The target is small ribosomal subunit protein bS6 from Alphaproteobacteria.

Target sequence: MAYYESVLVFRQDLTEPQVKEKAAKFTEIIKELGGNVKSTEFWGLKNLAYVIRKNRKAHYVMLNIELPGEQIAELERRSRIDEDVIRFLNVRVDELATTPSVMMKKNNEEGE

Starting minibinder sequence: GETFKEKLKREIYRLARKNGVKAEIDPDSNLELGGVRLTVGSSPKKRALRFYLEIAEAISKLEEQ

Here is the predicted structure of the unmutated complex.
Amino acid sequence: MAYYESVLVFRQDLTEPQVKEKAAKFTEIIKELGGNVKSTEFWGLKNLAYVIRKNRKAHYVMLNIELPGEQIAELERRSRIDEDVIRFLNVRVDELATTPSVMMKKNNEEGE
Amino acid sequence: GETFKEKLKREIYRLARKNGVKAEIDPDSNLELGGVRLTVGSSPKKRALRFYLEIAEAISKLEEQ
Repeated sequence: MAYYESVLVFRQDLTEPQVKEKAAKFTEIIKELGGNVKSTEFWGLKNLAYVIRKNRKAHYVMLNIELPGEQIAELERRSRIDEDVIRFLNVRVDELATTPSVMMKKNNEEGE
Repeated sequence: GETFKEKLKREIYRLARKNGVKAEIDPDSNLELGGVRLTVGSSPKKRALRFYLEIAEAISKLEEQ
């Protein structure tokens, strides 16, 4: 198992329920690939410094995941084909945090 | 001149140094398809999260050039 902090950036037009539905979709994909989502952080709707595909804002979601290392390419393929994902970033880490990230300490807990 | 991929790699490593994050772009990362794959060592998580947000901004900035 490898550990990833998987950041998904979704188009601004999604509602908060749709963002949660998308997070659930990727949770199911990760399970399908033999992995597990240890925790999910919704970072909210954030301004983009530049327009991406007509988006001036985007929803950020971070998944703390365990995944067989060979499956990250398939997860990225699934991310690339999702029309609502405008950017993604997968960061391999030595171990996953079991406590809320610094985003929670900065009161970045409110979703939009 | 320098390609989008070359500019993005340079900027990712600059941001890693700026934020005190030990990062390496995975060789199989396809930066041109809107995704980034990195390996980050045991750096302070606060710095790593800021680094992630700055990468997304850098991609957007480079695309506008």

All structures and binding changes described here were computed by a model, not measured.

The first mutant put arginine in place of Lys61, in the binder's second helix, and predicted binding stayed about where it was. The lysine had rested against the target's Tyr50, and arginine, similarly long and positive, did the same. The starting design remained the template, meaning the best design so far, on which each new swap was made.

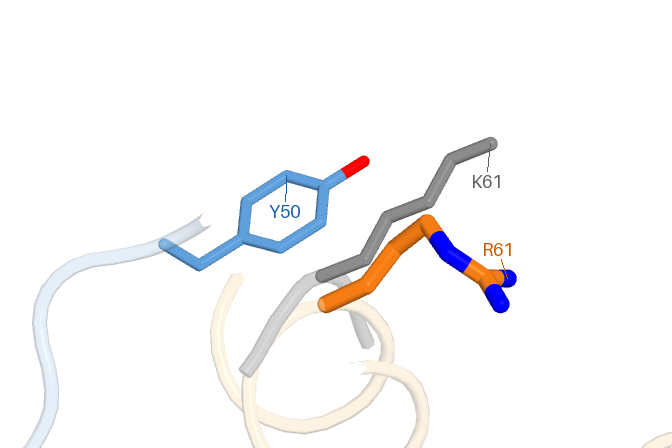
Arginine in place of Lys61, with the old side chain in gray, the new one in orange and the target's Tyr50 in blue. Dashes in these pictures mark polar contacts in a single prediction; a bond that most other predictions lack is treated as absent in the text.

Methionine in place of Ser60, one position back, was expected to leave the complex essentially unchanged. Serine touched the target's Tyr50 and Ile52. Methionine reached Leu48, Ile52 and Arg87 and made a backbone hydrogen bond with Tyr50, while the binder's Glu63 gained a salt bridge to the target's Arg53. The extra contacts brought no clear benefit, and serine stayed.

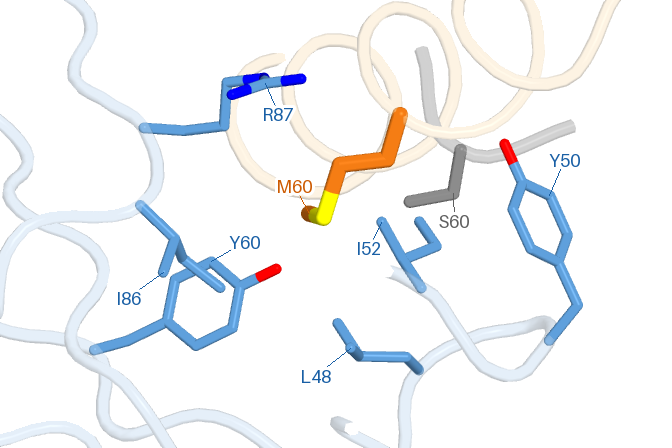
Methionine in place of Ser60, with target residues including Leu48, Tyr50, Ile52 and Arg87.

Relative to the template, alanine in place of Gly34 seemed to leave predicted complex formation unaffected. This loop glycine had a backbone hydrogen bond with the target's Phe88. Alanine instead leaned on Arg80 and Phe88, and the binder's Ala56 met the target's Arg87. The trade may have been roughly even, and it was not kept.

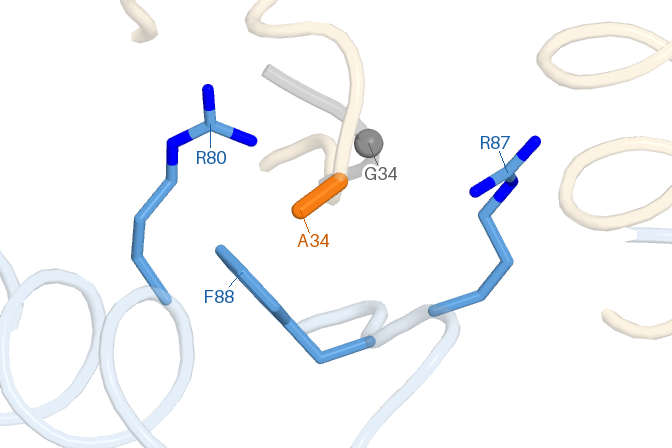
Alanine in place of Gly34, beside the target's Arg80, Arg87 and Phe88.

With methionine in place of Val36, predicted binding went down. Valine sat in the binder's second strand, pairing its backbone with the target's Phe88 and Asn90 and touching Leu89. The mutant could not be placed reliably on the target, so its contacts were unknown. One possibility is that valine, which branches close to the backbone and favors strands, supported the pairing better than flexible methionine.

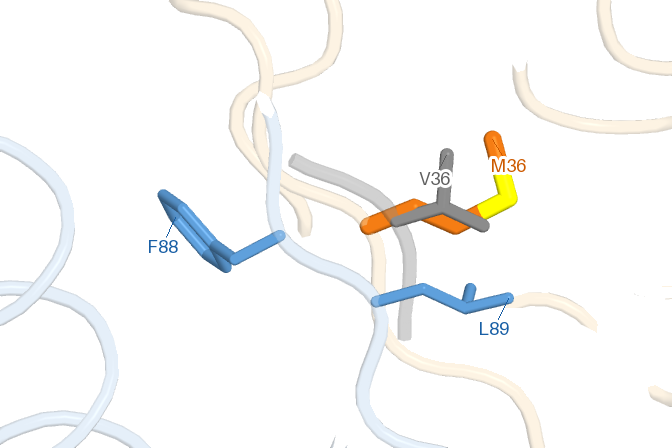
Methionine in place of Val36, near the target's Phe88 and Leu89.

Tryptophan in place of Leu38 was expected to weaken the complex. On the same strand, leucine lay against the target's Leu89 and formed backbone hydrogen bonds with Asn90 and Arg92. No dependable bound structure emerged with tryptophan, whose double ring may have been too bulky to fit beside the paired strands.

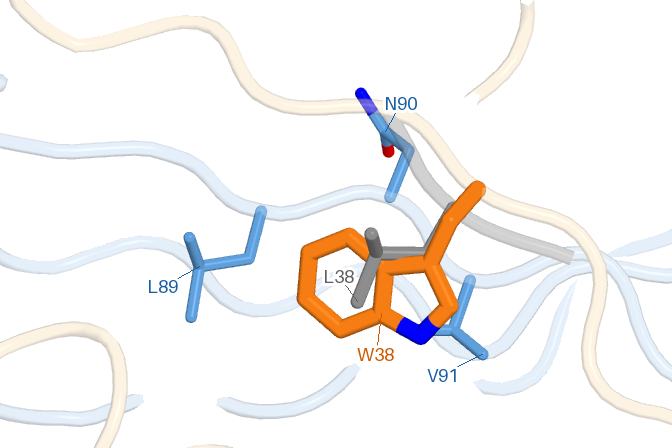
Tryptophan in place of Leu38, with the target's Leu89, Asn90 and Val91.

Compared with the template, isoleucine in place of Leu38 appeared to make little difference to modelled binding. It preserved the backbone bonds and the contact with the target's Leu89, and also touched Val91. The position seemed to tolerate a new shape at the same size better than added bulk. The template kept its leucine.

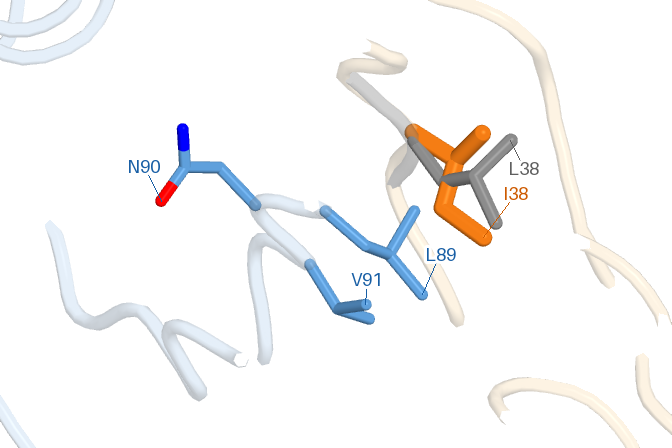
Isoleucine in place of Leu38, with the target's Leu89, Asn90 and Val91.

When the second helix carried methionine in place of Ile55, predicted binding fell. Isoleucine only grazed the target's Leu89, and the mutant's position on the target was uncertain. So faint a contact did not explain the loss.

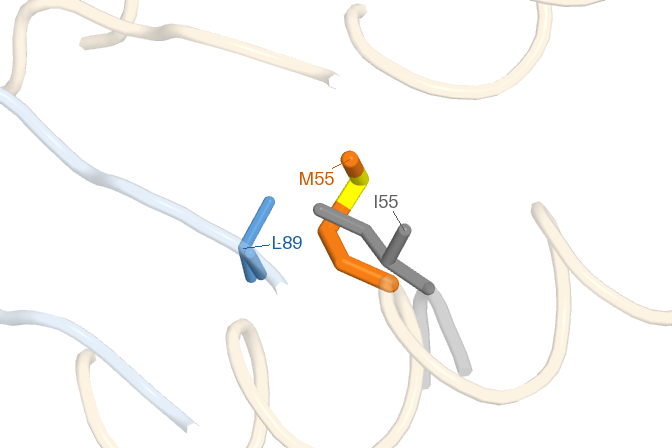
Methionine in place of Ile55, near the target's Leu89.

Glutamate in place of Ile59 was predicted to loosen the complex. Isoleucine extended from the helix to lie against the target's Arg87. A negative charge might look like a natural partner for arginine, but the model found no convincing arrangement for this mutant. Arginine also has a hydrocarbon stem, and nonpolar contact may have mattered more here than charge.

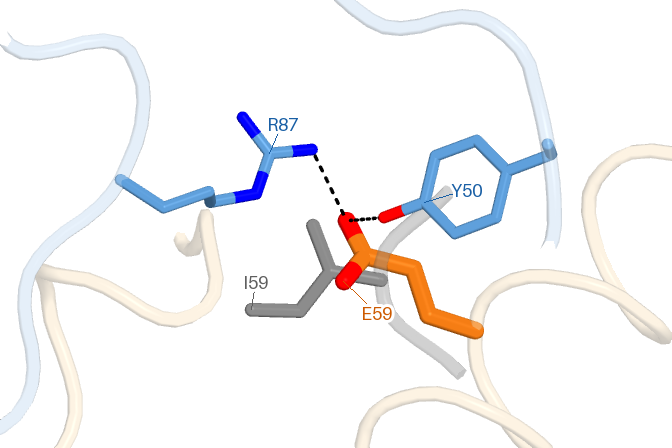
Glutamate in place of Ile59, with the target's Tyr50 and Arg87.

Relative to the template, methionine in place of Arg37 seemed to disfavor complex formation in the model. From the binder's strand, arginine contacted Ile72 and Glu76 on a target helix, forming a salt bridge with the glutamate. The mutant yielded no trustworthy complex to inspect, but neutral methionine cannot make that bridge, a plausible reason for the drop.

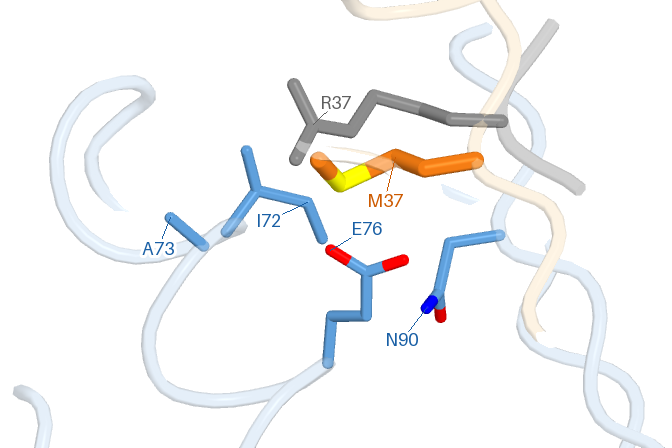
Methionine in place of Arg37, with the target's Ile72, Ala73, Glu76 and Asn90.

With lysine in place of Leu49, predicted binding went up. This helix leucine had touched the target's Trp43, Ser101 and Met103. Lysine kept only Trp43, while the binder's Glu57 gained a hydrogen bond to the backbone of the target's Ala49. Lysine can lay its carbon chain along an aromatic ring and leave its charge in water, which may have helped alongside the new bond. This mutant became the template.

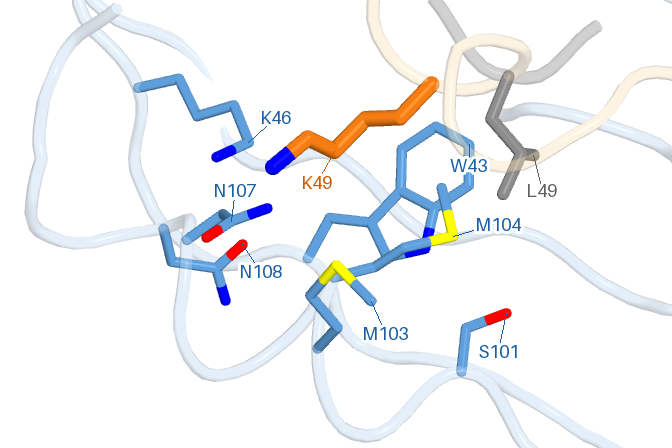
Lysine in place of Leu49, with target residues including Trp43, Lys46, Ser101 and Met103.

Arginine in place of Glu57 was expected to weaken the new template's complex. Glutamate reached from the helix to the target's Leu48 and Ala49, hydrogen bonding to the latter's backbone. Arginine still touched Ala49 but lacked the bond. The binder's Leu53 also lost contact with the target's Lys46, and its Ser60 lost a hydrogen bond to the target's Arg87, suggesting that the disturbance spread along the helix.

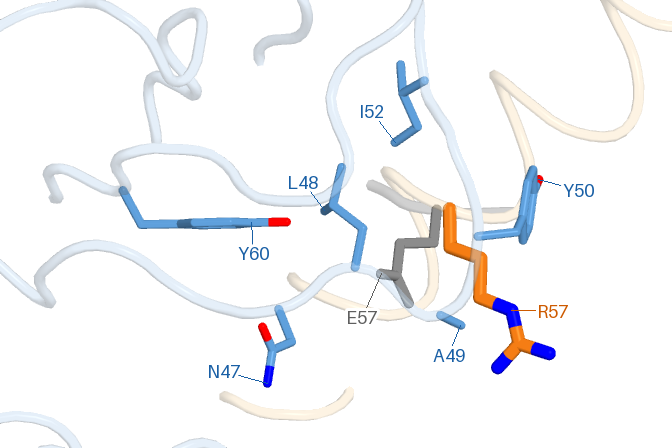
Arginine in place of Glu57, with target residues including Leu48, Ala49 and Tyr50.

Against the template, leucine in place of Arg37 appeared to reduce predicted binding. Leucine nestled against the target's Tyr4, Ile72 and Asn90, but the salt bridge to Glu76 was gone, as was the backbone bond from the binder's Val36 to the target's Phe88. Together with the methionine result, this suggested that nonpolar contact was a poor substitute for arginine's charge.

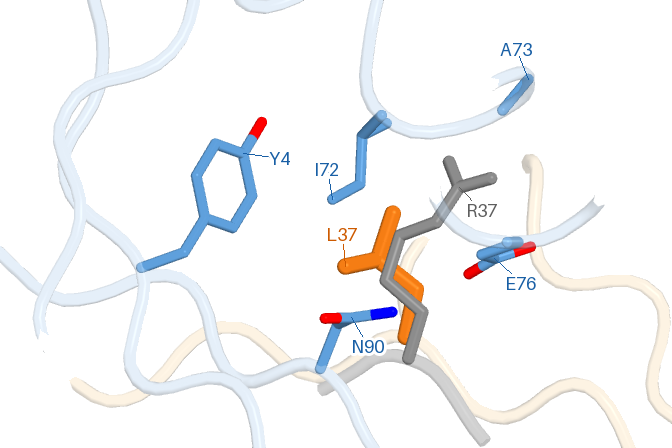
Leucine in place of Arg37, with target residues including Tyr4, Ile72, Glu76 and Asn90.

When isoleucine went in place of Leu38 again, now alongside the binder's Lys49, predicted binding held about steady. As before, it added the target's Val91 to the Leu89 contact and preserved the backbone bonds with Asn90 and Arg92. The swap was not carried forward.

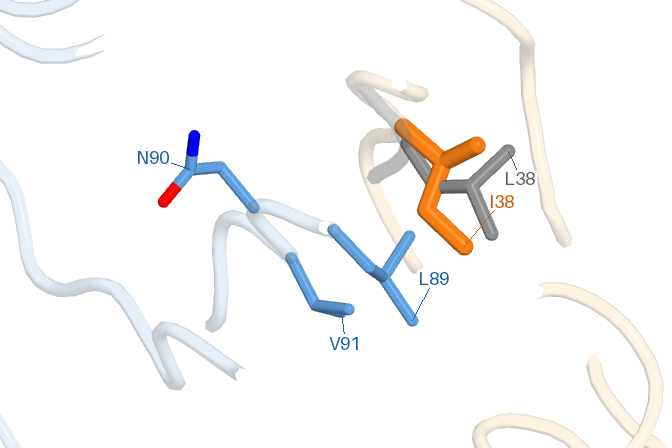
Isoleucine in place of Leu38, beside the target's Leu89, Asn90 and Val91.

Isoleucine in place of Glu57 was predicted to give a weaker complex. It touched the target's Leu48 and Tyr50, giving up Ala49, and the binder's Leu53 again parted from the target's Lys46. Neither isoleucine nor arginine has a side chain that can accept a hydrogen bond as glutamate does, which may be why both fell short.

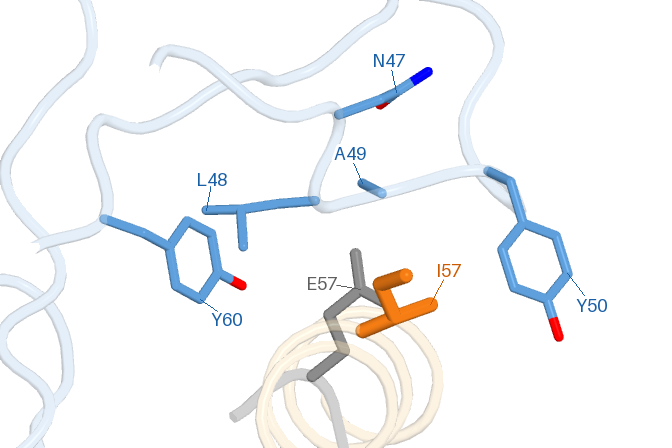
Isoleucine in place of Glu57, with target residues including Leu48, Ala49 and Tyr50.

Relative to the template, isoleucine in place of Tyr52 seemed to disfavor the modelled complex. This helix tyrosine spread across the target's Glu5, Val7, Trp43, Leu89 and Val91 and hydrogen bonded to Glu5. Isoleucine lost that bond and the Trp43 contact, and the binder shifted. Its Lys49 gained a salt bridge to the target's Glu41, but its Glu57 left the target's Ala49 and its Ser60 no longer bonded to the target's Arg87. Tyrosine's ring and hydroxyl probably helped seat the whole helix.

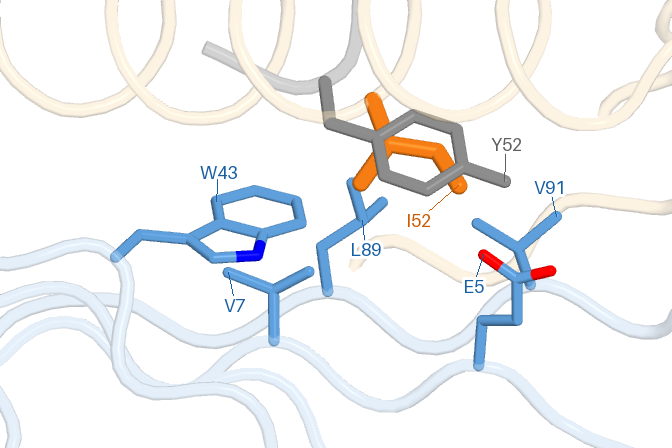
Isoleucine in place of Tyr52, among the target's Glu5, Val7, Trp43, Leu89 and Val91.

With lysine in place of Ala48, predicted binding rose sharply. Alanine, a helical turn from the binder's Tyr52, had no lasting contact with the target. Lysine formed a salt bridge with the target's Glu5, and the binder's Lys45, originally Glu5's partner, now paired with the target's Glu41. Matching both acidic residues with positive charges likely outweighed the lost contact between the binder's Thr39 and the target's Arg92. The template now carried both Lys48 and Lys49.

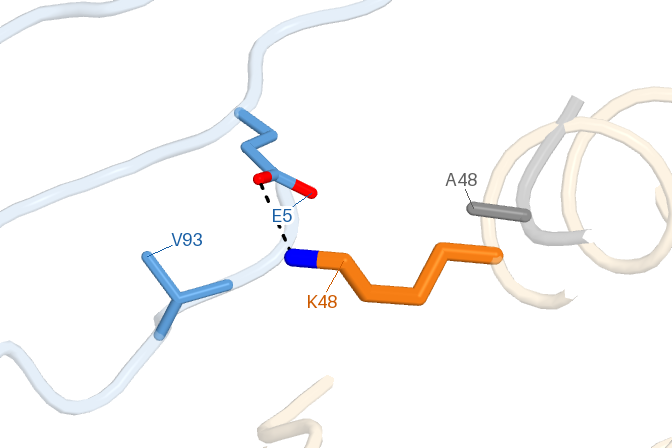
Lysine in place of Ala48, with the target's Glu5 and Val93.

Tyrosine in place of Ile55 was expected to weaken the complex greatly. In this template isoleucine sat against the target's Leu89, as did tyrosine. The binder's Lys49 gained contact with the target's Met103, while its Val36 lost the backbone bond to the target's Phe88. These small changes hardly explained so large a drop, though the methionine and tyrosine results together hinted at a space suited to isoleucine's compact shape.

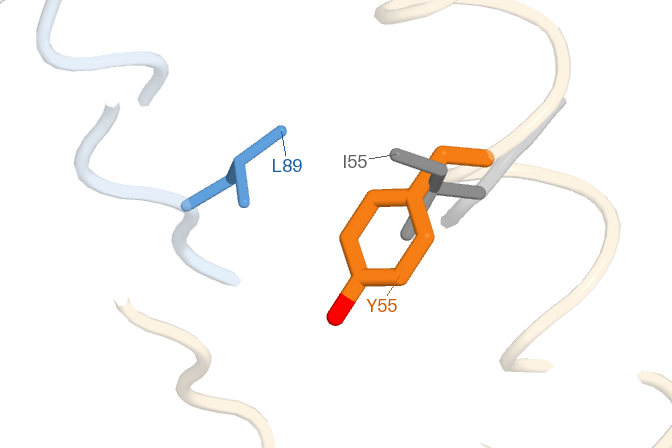
Tyrosine in place of Ile55, beside the target's Leu89.

Compared with the template, glutamate in place of Gly35 seemed to strongly favor complex formation in the model. The loop glycine had only brushed the target's Phe88. Glutamate lay against Phe88 and Arg80 and formed a salt bridge with that arginine, though it also came near the target's negative Glu76. The binder's Leu33 let go of Arg80, and its Gly34 and Val36 lost their backbone bonds to Phe88. The new bridge and packing apparently more than covered those costs, and the swap was kept.

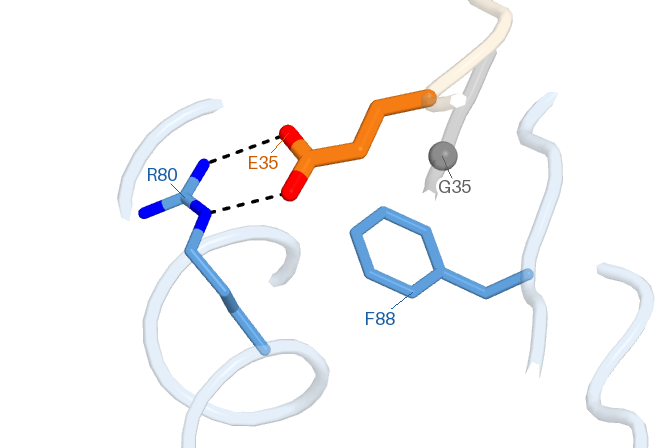
Glutamate in place of Gly35, with the target's Arg80 and Phe88.

The best design overall thus combined glutamate in place of Gly35 with lysines in place of Ala48 and Leu49. It was predicted to bind far better than the start, and its interface was modelled with confidence.

Final sequence: GETFKEKLKREIYRLARKNGVKAEIDPDSNLELGEVRLTVGSSPKKRKKRFYLEIAEAISKLEEQ

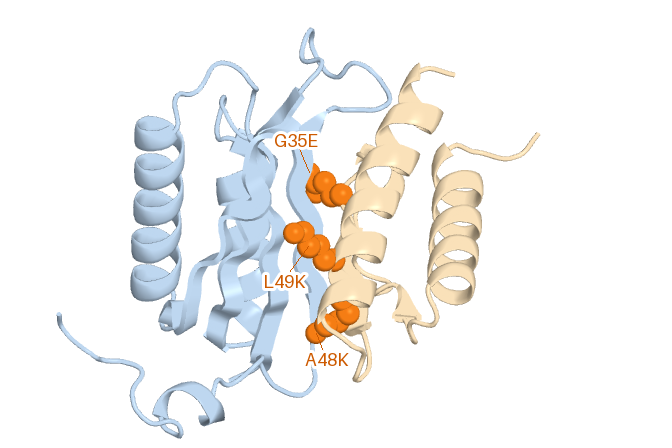
The whole final complex, with the target in pale blue, the binder in pale orange and the side chains that differ from the start as orange spheres.

For this target, the predictions favored a binder that paired a strand with the target's own and laid a helix alongside. In the strand, binder residues Val36, Leu38 and Val40 made backbone bonds to the target's Asn90 and Arg92, with valine preferred over methionine at 36 and either leucine or isoleucine suiting 38. In the helix, the model favored tyrosine at 52, for the target's Glu5 and the nonpolar patch of Val7, Leu89 and Val91, along with isoleucines at 55 and 59 and glutamate at 57.

Around that core, the largest predicted gains came from replacing tiny residues with charged ones that could reach an opposite charge: binder Lys48 for the target's Glu5, and binder Glu35 for its Arg80. Arginine at binder position 37, facing the target's Glu76, and lysine at 49, against its Trp43, were also favored, while positions 34, 60 and 61 were indifferent to the swaps tried. The predictions argued against longer or bulkier side chains at 36, 38 and 55, nonpolar replacements at 37 and 57, a reversed charge at 57, an acid at 59 and giving up the tyrosine at 52.